Researcher: What catches my eye at this site is an arginine in a target loop, with a glycine and two leucines straight after it. The target is 8-oxo-dGTP diphosphatase from Eubacteriales, an enzyme that clears an oxidised nucleotide before it can be built into DNA. The binder is a nanobody. Both are numbered sequentially along the chains shown here.

Target sequence: MIYTEQTRRAMKLAYTAHHEQTDRSGLPYIHHVLHVAEQMTDEVSTVAALLHDTVEDTPLTLDDLRENGFLPEAIEAVRQLTHDPSVAYLDYIRTLRDNPIAVAVKLADLAHNSDLSRLEHITGQDRQRVETYRQAIQILKTTEVVAALLWDADRFLICQRPPHKARGLLWEFVGGKIEPGETGQQALVRECREELGITVSVGDVFMDVTHQYPDLTVHLTLFHARIAAGTPQLLEHNALQWITPQEIDRYPFCPADVAILERIRQEYL

Starting binder sequence: EVQLVESGGGLVQAGGSLRLSCVASGIDVSLYSIAWYRQPPGNERDWVATIVQDRTAYADSVKGRFTVSRDNAKNTLYLQMNSLEPEDTATYYCWDSIENIWGQGTLVTVSS

Structure prediction before any mutation:
């Protein structure tokens, strides 16, 4: 536990607010709250974790938290963590992705609530609930990546990863992570400018795939795109190549791209 | 599970040669992107070389002196280090950059 004036105050408030509540195994609910808070690595996240169910499960309001003098960033995380029942649960989970404090708290919350060994009797309903939590964890651990299927006549552009980076010397499509506040299309225009020095016109989605690496899950959305201005420059990649679909087997691709390349064969061969 | 084990480090005189090995289990090295990194004492890890299939790339500081290769039958990567200099003193690691797995490292000391 990280102990500060803020976390000590939050701990006292959470004790009072949850003192008559029990978890699904009949233990005092505060044990869950403290467990989640112990997983945090900074003051703000610890405060948010201690308070994460106070608005949802007690008579406390966000204004009560402000009147107690809690950090504004912690209060904002608690606001986001409070599920609006008119929003489907997994859609609510998707709203958390842009707040690292909310993500850290919810991941610890889901991990603890997914531990079926805490229950004396495990029902089918408990297993269904844990499956939903597993899906939520996958969503929160998923990095959103966009990439371009850039055509020049019958050839599309592939890019070789820098040899010193993850998956070095493997081939991929140009792209990168969606940054906070961007649409996928905006991210793709930015990435093509940064990596190739070109401006692209973004079309429809060709395909999306989800690929799980040991430390993260990547959701890759590949857009049709065309060069609107400039000529591709070797700014970040080790090499660039324009290839036809018949040439796909000549190149070692990143694992995440395998399904996309197979669909390119099916549609254009 | 993926595991990488480096060996072949030791003490060598400047101008000498040394061959490091990286034995892999849980993956097929012929299909993977594997890199060699080194960490000089008190410094960050620096990229040395990468191999994918028959393609290789080297850091400028080692190009022409170091060669990466693999033996698919032994599921093993090698780093042949020639014309060693004191600046090559480091702990050398192999890295599976697909699974993000590092070996434990092997120490190379080059004395003048």

Modeller: That arginine is target Arg167. It belongs to a loop running from Pro163 to Gly168, which leads into a strand carrying Leu169 and Leu170. Everything I can say comes from a structure prediction model, the poses and the outcomes alike; no assay has measured any of it.

Researcher: How does the starting binder sit on that loop?

Modeller: In the predicted pose, binder Ser97, in CDR3, pairs backbone to backbone with Arg167, and its side chain also hydrogen-bonds to Arg167's backbone. Ser33 in CDR1 lies against Arg167 and Leu170 and hydrogen-bonds to the backbone of Gly168. From CDR2, Thr50 and Ala57 cover Pro163 and Leu169, while Val52 covers both leucines and Pro252. Trp47 and Tyr37, from the framework, meet the start of the loop, and Trp95 covers Lys165 and Ala166.

Researcher: Start with Ser97, then. Is the S97R variant predicted to be the better binder?

Modeller: No, it is predicted to be far worse, so the running best is still the starting design. Serine touches Ala166 and makes those two hydrogen bonds with Arg167. With arginine there, the model finds no placement it can trust, so the new contacts can't be read. My inference is that a long, positively charged chain is a poor replacement for a small one so close to Arg167.

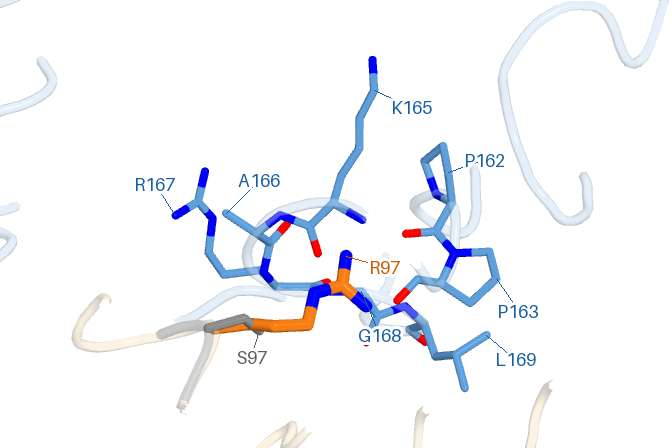
S97R laid onto the earlier design's pose, near target residues Ala166, Arg167 and Gly168, with the old side chain gray, the new one orange and the target's residues blue. Only one of the repeated predictions is pictured each time, with dashes for its possible hydrogen bonds; only those that persist from model to model count as bonds in the text.

Researcher: Next, the acid two places along in CDR3. How does E99D compare with the running best in affinity for the target?

Modeller: It is predicted to outperform it, and E99D becomes the running best. Glu99 rests against target Pro214; Asp99, one carbon shorter, only grazes it. The gain therefore comes with less contact, not more. A plausible reading is that a charged chain earns little against a proline, so drawing it back costs nothing there.

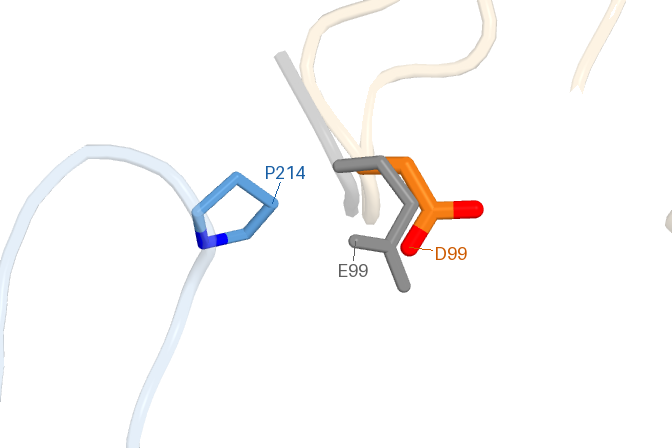
E99D beside target residue Pro214.

Researcher: Now CDR2. Does T50N affect how the binder binds?

Modeller: It seems to: predicted binding weakens greatly, and the running best stays as it was. The contacts don't show why. Threonine and asparagine both hydrogen-bond to the backbone of Pro163, and both touch Pro163 and Leu169. Perhaps asparagine's more polar side chain suits those two nonpolar neighbours less well than threonine's methyl group, but that is only an inference.

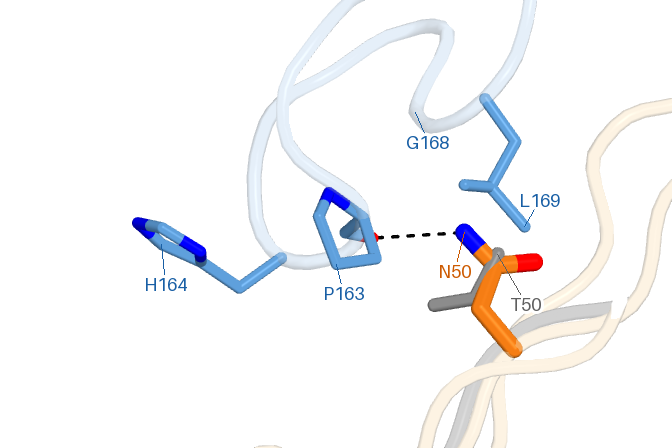
T50N near target residues Pro163 and Leu169.

Researcher: Ala57 is close by, facing the same two target residues. Does A57F damage binding?

Modeller: It does; predicted binding suffers, and the edit is dropped. Alanine touches Pro163 and Leu169. Phenylalanine keeps both and adds Asn238, so contact is gained while the prediction gets worse. The likely trouble is bulk: a large ring has to be housed where a single methyl group sat.

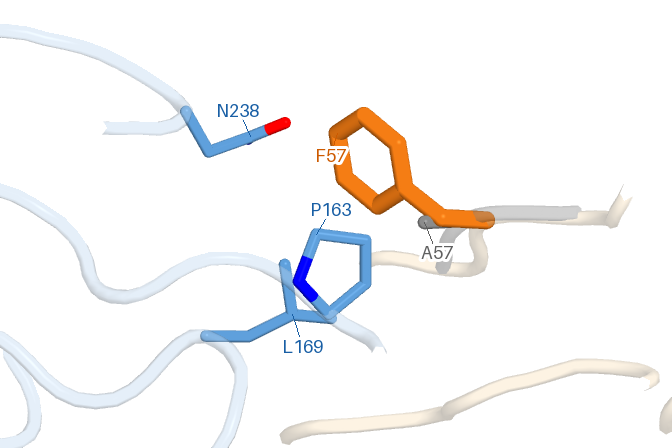
A57F near target residues Pro163, Leu169 and Asn238.

Researcher: Back to CDR3, at Ile98, between the serine and the acid. Is binding preserved in the I98D variant?

Modeller: No, it is predicted to be greatly reduced, and the running best holds. Ile98 lies against Leu170, a greasy side chain meeting another. With aspartate the model no longer settles on a reliable pose. The chemistry offers a simple inference: a negative charge is a poor partner for leucine.

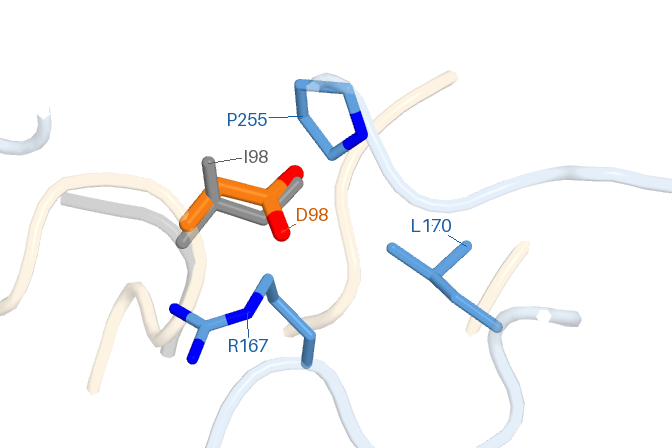
I98D near target residues Arg167, Leu170 and Pro255.

Researcher: At the Pro252 side of the site, in CDR2, which way does Q53V shift affinity?

Modeller: Downward; affinity is predicted to drop, and Gln53 stays. Glutamine and valine both touch Pro252, so the contact at this position doesn't explain the result. What changes is further off: the backbone pairing between Ser97 and Arg167 is no longer seen. That loss may contribute, though how an edit at 53 would cause it isn't clear.

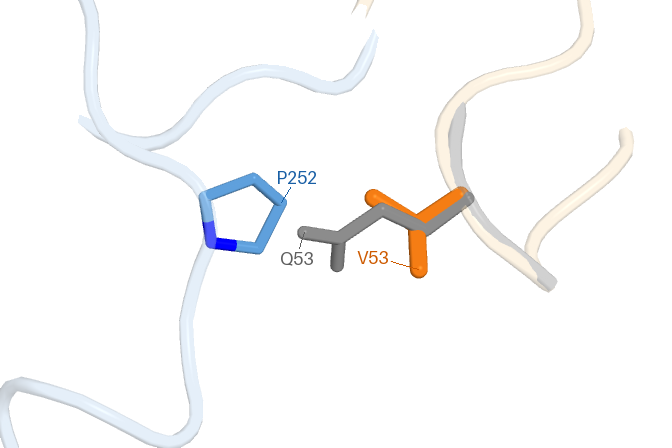
Q53V beside target residue Pro252.

Researcher: Return to position 98 with something milder than a charge. Is I98T predicted to be the better binder?

Modeller: No, it is predicted to be far worse, and isoleucine stays. Threonine leaves Leu170 and rests on Pro255, in a nearby helix, instead. It is smaller and more polar than isoleucine, so the inference from the aspartate trial extends to it: this spot seems to want a sizeable nonpolar side chain against Leu170.

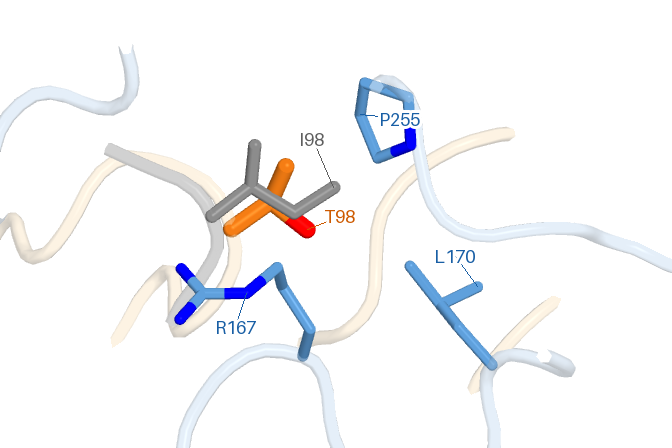
I98T near target residues Arg167, Leu170 and Pro255.

Researcher: Position 99 now carries aspartate. I'd like to know how D99N, almost the same shape without the charge, compares with the running best.

Modeller: It is predicted to fall short, so Asp99 is kept. Asparagine sits more firmly on Pro214 than aspartate does, and Ile98 picks up Pro255 while keeping its place, yet the prediction worsens. Since the two side chains are so alike in size, the negative charge itself probably helps, although the contacts show no target partner for it.

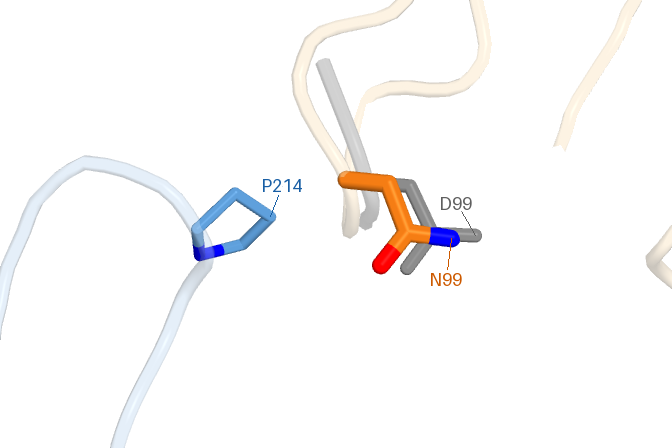
D99N beside target residue Pro214.

Researcher: Thr56 is at the edge of CDR2. Does T56A affect how the binder binds?

Modeller: It doesn't appear to; the two are predicted to bind about equally well, and the running best is left unchanged. Threonine only brushes Leu169, and so does alanine. The hydroxyl and the extra methyl group that threonine brings seem to matter little here.

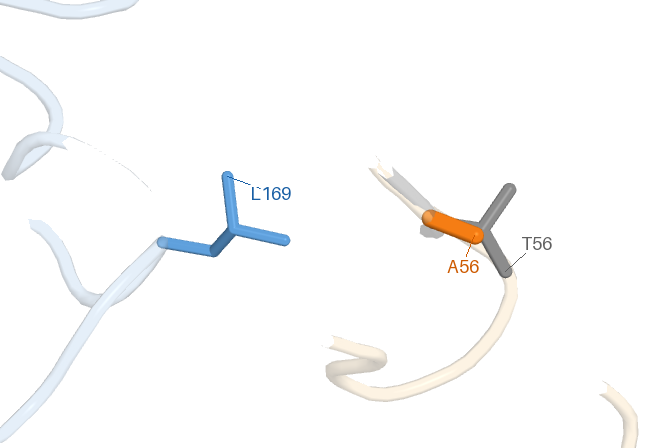
T56A near target residue Leu169.

Researcher: Val52 sits in the middle of the CDR2 contacts. Does V52I, which adds just one carbon, damage binding?

Modeller: It does; predicted binding suffers, and valine remains. Both side chains touch Leu169, Leu170 and Pro252, so the list of contacts is silent on the cause. As both are nonpolar, size is the obvious difference, and I'd infer that there is little room to spare around valine.

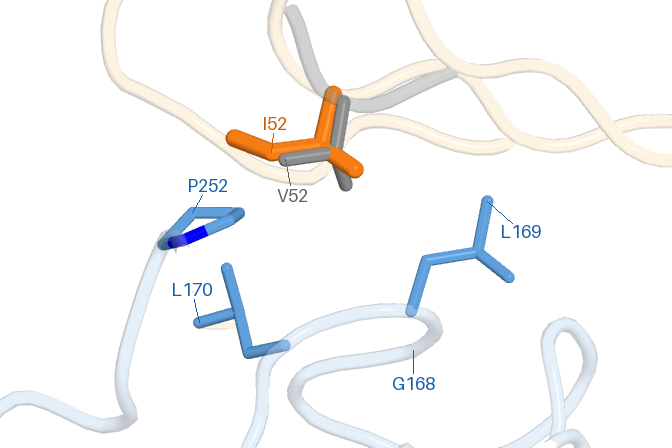
V52I near target residues Leu169, Leu170 and Pro252.

Researcher: Arginine at Ser97 brought charge as well as length. Is binding preserved with an uncharged but bulky residue, in S97F?

Modeller: No, it is predicted to be greatly reduced, and Ser97 stays. Serine's contact with Ala166 and its pair of hydrogen bonds with Arg167 can't be traced in the variant, because the model again gives no dependable pose. Phenylalanine has no charge, so charge alone can't account for both failures; size is the likelier common cause.

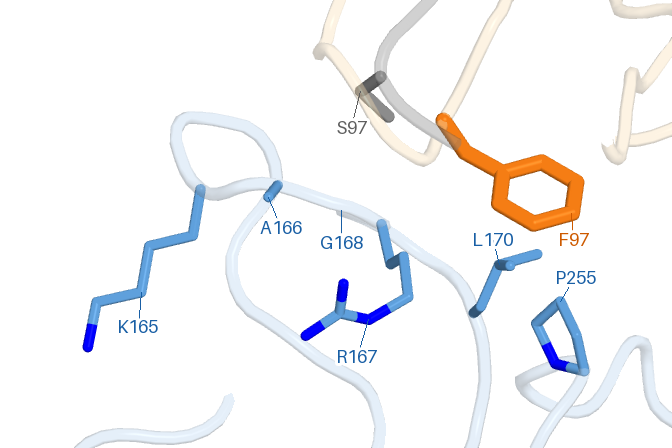
S97F near target residues Ala166, Arg167, Gly168 and Leu170.

Researcher: Arg55 is the long, charged residue in CDR2. In which direction does R55T shift affinity?

Modeller: Upward; affinity is predicted to rise, and the running best is now E99D + R55T. Arginine reaches past many target residues, Gln160, Leu169, Trp171, Arg250 and Tyr251, but makes only slight contact with any of them. Threonine gives up that reach and settles against Leu169. One firm contact from a compact side chain with a methyl group may be worth more than several loose ones.

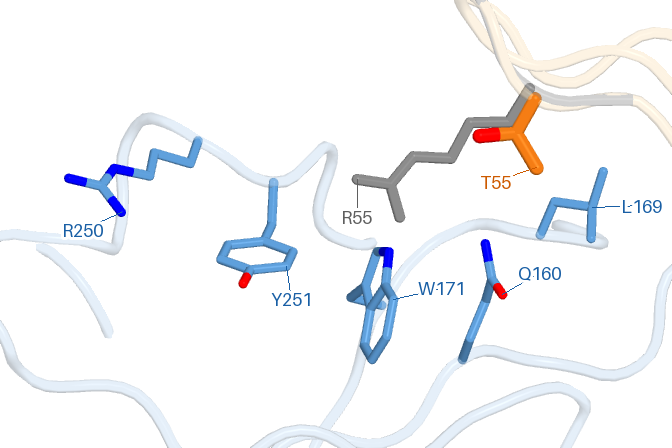
R55T near target residues Gln160, Leu169, Trp171, Arg250 and Tyr251.

Researcher: Asn100 follows the acid in CDR3. Is N100D predicted to be the better binder?

Modeller: No, it is predicted to be comparable, so asparagine is retained. In the running best, Asn100 hydrogen-bonds to target Asp215. Aspartate has no steady contact with the target, as might be expected when one negative charge faces another. Since the prediction hardly moves, that hydrogen bond seems to add little.

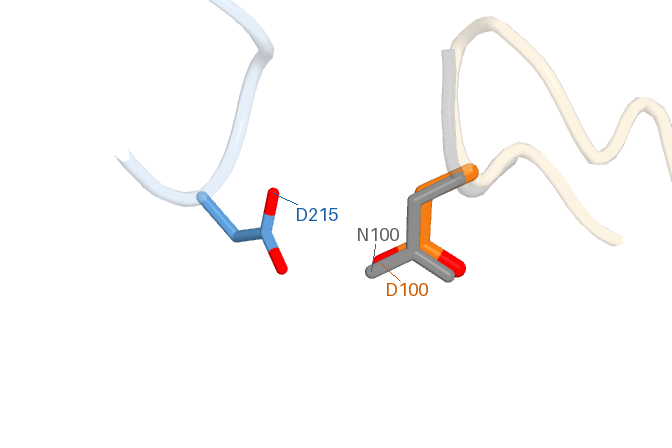
N100D near target residue Asp215.

Researcher: One more charge at Ser97, this time negative. How does S97E compare with the running best?

Modeller: It is predicted to fall far short, and serine keeps its place. Here the pose can be read. Glutamate still touches Ala166, and the backbone pairing with Arg167 survives, but the side chain's hydrogen bond moves from the backbone of Arg167 to that of Gly168. Arginine, phenylalanine and glutamate differ in charge but are all much larger than serine, so size remains the reading that fits all three.

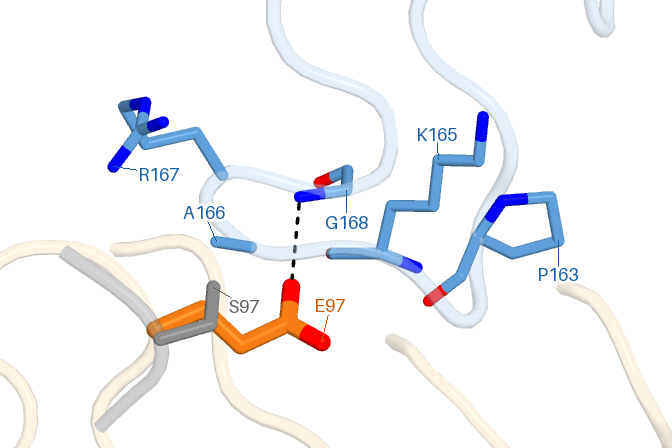
S97E near target residues Ala166, Arg167 and Gly168.

Researcher: Ser33, in CDR1, is the other small residue near Arg167. Does S33R affect how the binder binds?

Modeller: It seems to: predicted binding weakens greatly, and the edit isn't carried forward. Serine touches Arg167 and Leu170 and hydrogen-bonds to the backbone of Gly168. With arginine, no trustworthy pose emerges. A long side chain bringing a second positive charge up to Arg167 is the probable problem.

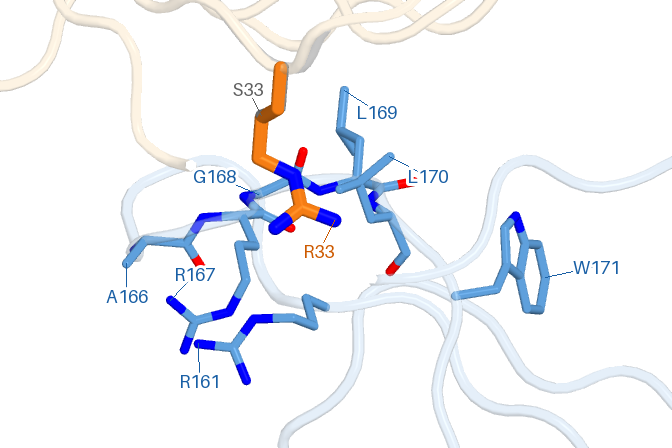
S33R laid onto the earlier design's pose, near target residues Arg167, Gly168, Leu169 and Leu170.

Researcher: And Val52 again, with a full aromatic ring. Does V52F damage binding?

Modeller: It does; predicted binding suffers, and valine stays. Phenylalanine still touches Leu169, Leu170 and Pro252, but its neighbours lose ground: Ser33 comes away from Arg167 and Leu170, and Ala57 from Leu169. The ring has probably pushed the surrounding contacts apart, in keeping with the isoleucine result.

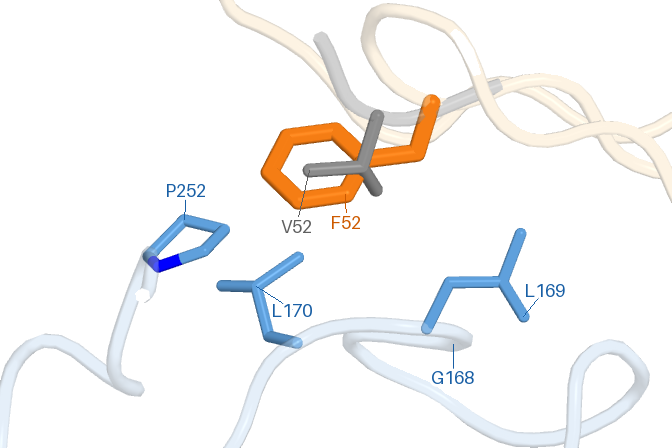
V52F near target residues Leu169, Leu170 and Pro252.

Researcher: Ile34 is next to Ser33. Is binding preserved in I34L?

Modeller: Yes, it is predicted to be essentially preserved, with no gain to justify a change to the running best. Neither isoleucine nor leucine has steady contact with the target, and the two are alike in size and greasiness. The hydrogen bond from Asn100 to Asp215 disappears, again with little effect on the prediction.

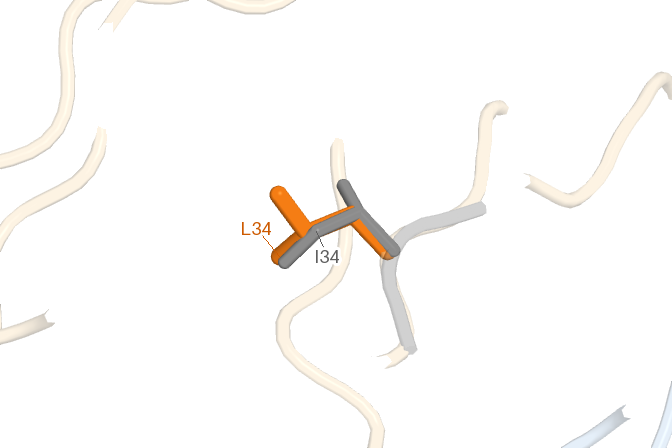
I34L, with no target residue close enough to be drawn.

Researcher: Which design stands at the end?

Modeller: The overall best is E99D + R55T, predicted to bind far better than the starting design, with a confidently predicted interface.

Final binder sequence: EVQLVESGGGLVQAGGSLRLSCVASGIDVSLYSIAWYRQPPGNERDWVATIVQDTTAYADSVKGRFTVSRDNAKNTLYLQMNSLEPEDTATYYCWDSIDNIWGQGTLVTVSS

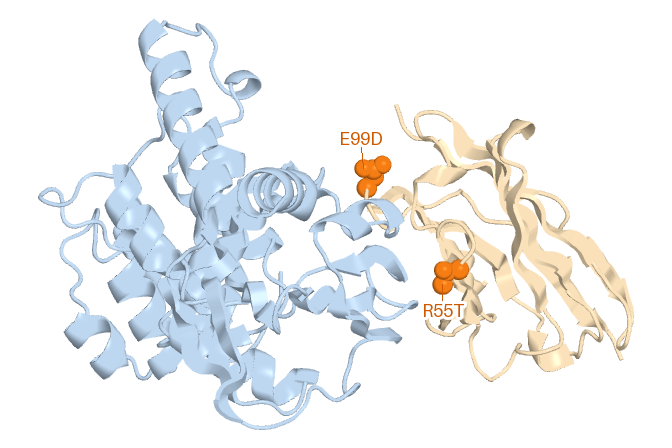
The whole final complex, with the target pale blue, the binder pale orange, and the side chains at positions 55 and 99 that differ from the start shown as orange spheres.

Researcher: So what does this target want from a binder?

Modeller: The predictions favor a close fit along the loop from Pro163 to Gly168 and the two leucines after it. Ser97 and Ser33 are the small polar residues at Arg167 and Gly168. Every larger replacement tried at 97 is predicted to be far worse, whatever its charge, and so is the one arginine tried at 33. Ile98 should stay nonpolar and large enough to cover Leu170; aspartate and threonine both fail there in the predictions.

In CDR2, the predictions favor threonine at 50 and compact side chains at 52 and 57. Valine at 52 does better than isoleucine or phenylalanine, and alanine at 57 does better than phenylalanine, even though the larger residues keep the same direct contacts. Gln53 is preferred to valine, for reasons that remain unclear. At 55, a short threonine against Leu169 is favored over a long arginine that holds nothing firmly.

At 99, a short side chain with a negative charge is favored: aspartate over both glutamate and asparagine. Positions 34, 56 and 100 tolerate the single edit tried at each. Tyr37, Trp47 and Trp95 also touch the loop in the model, but no trial changes them, so their importance is untested.

What to avoid, then, is bulk beside Arg167 or among the CDR2 contacts, and charge against Leu170. Counting contacts is a poor guide too: A57F and D99N both gain some and are still predicted to be worse.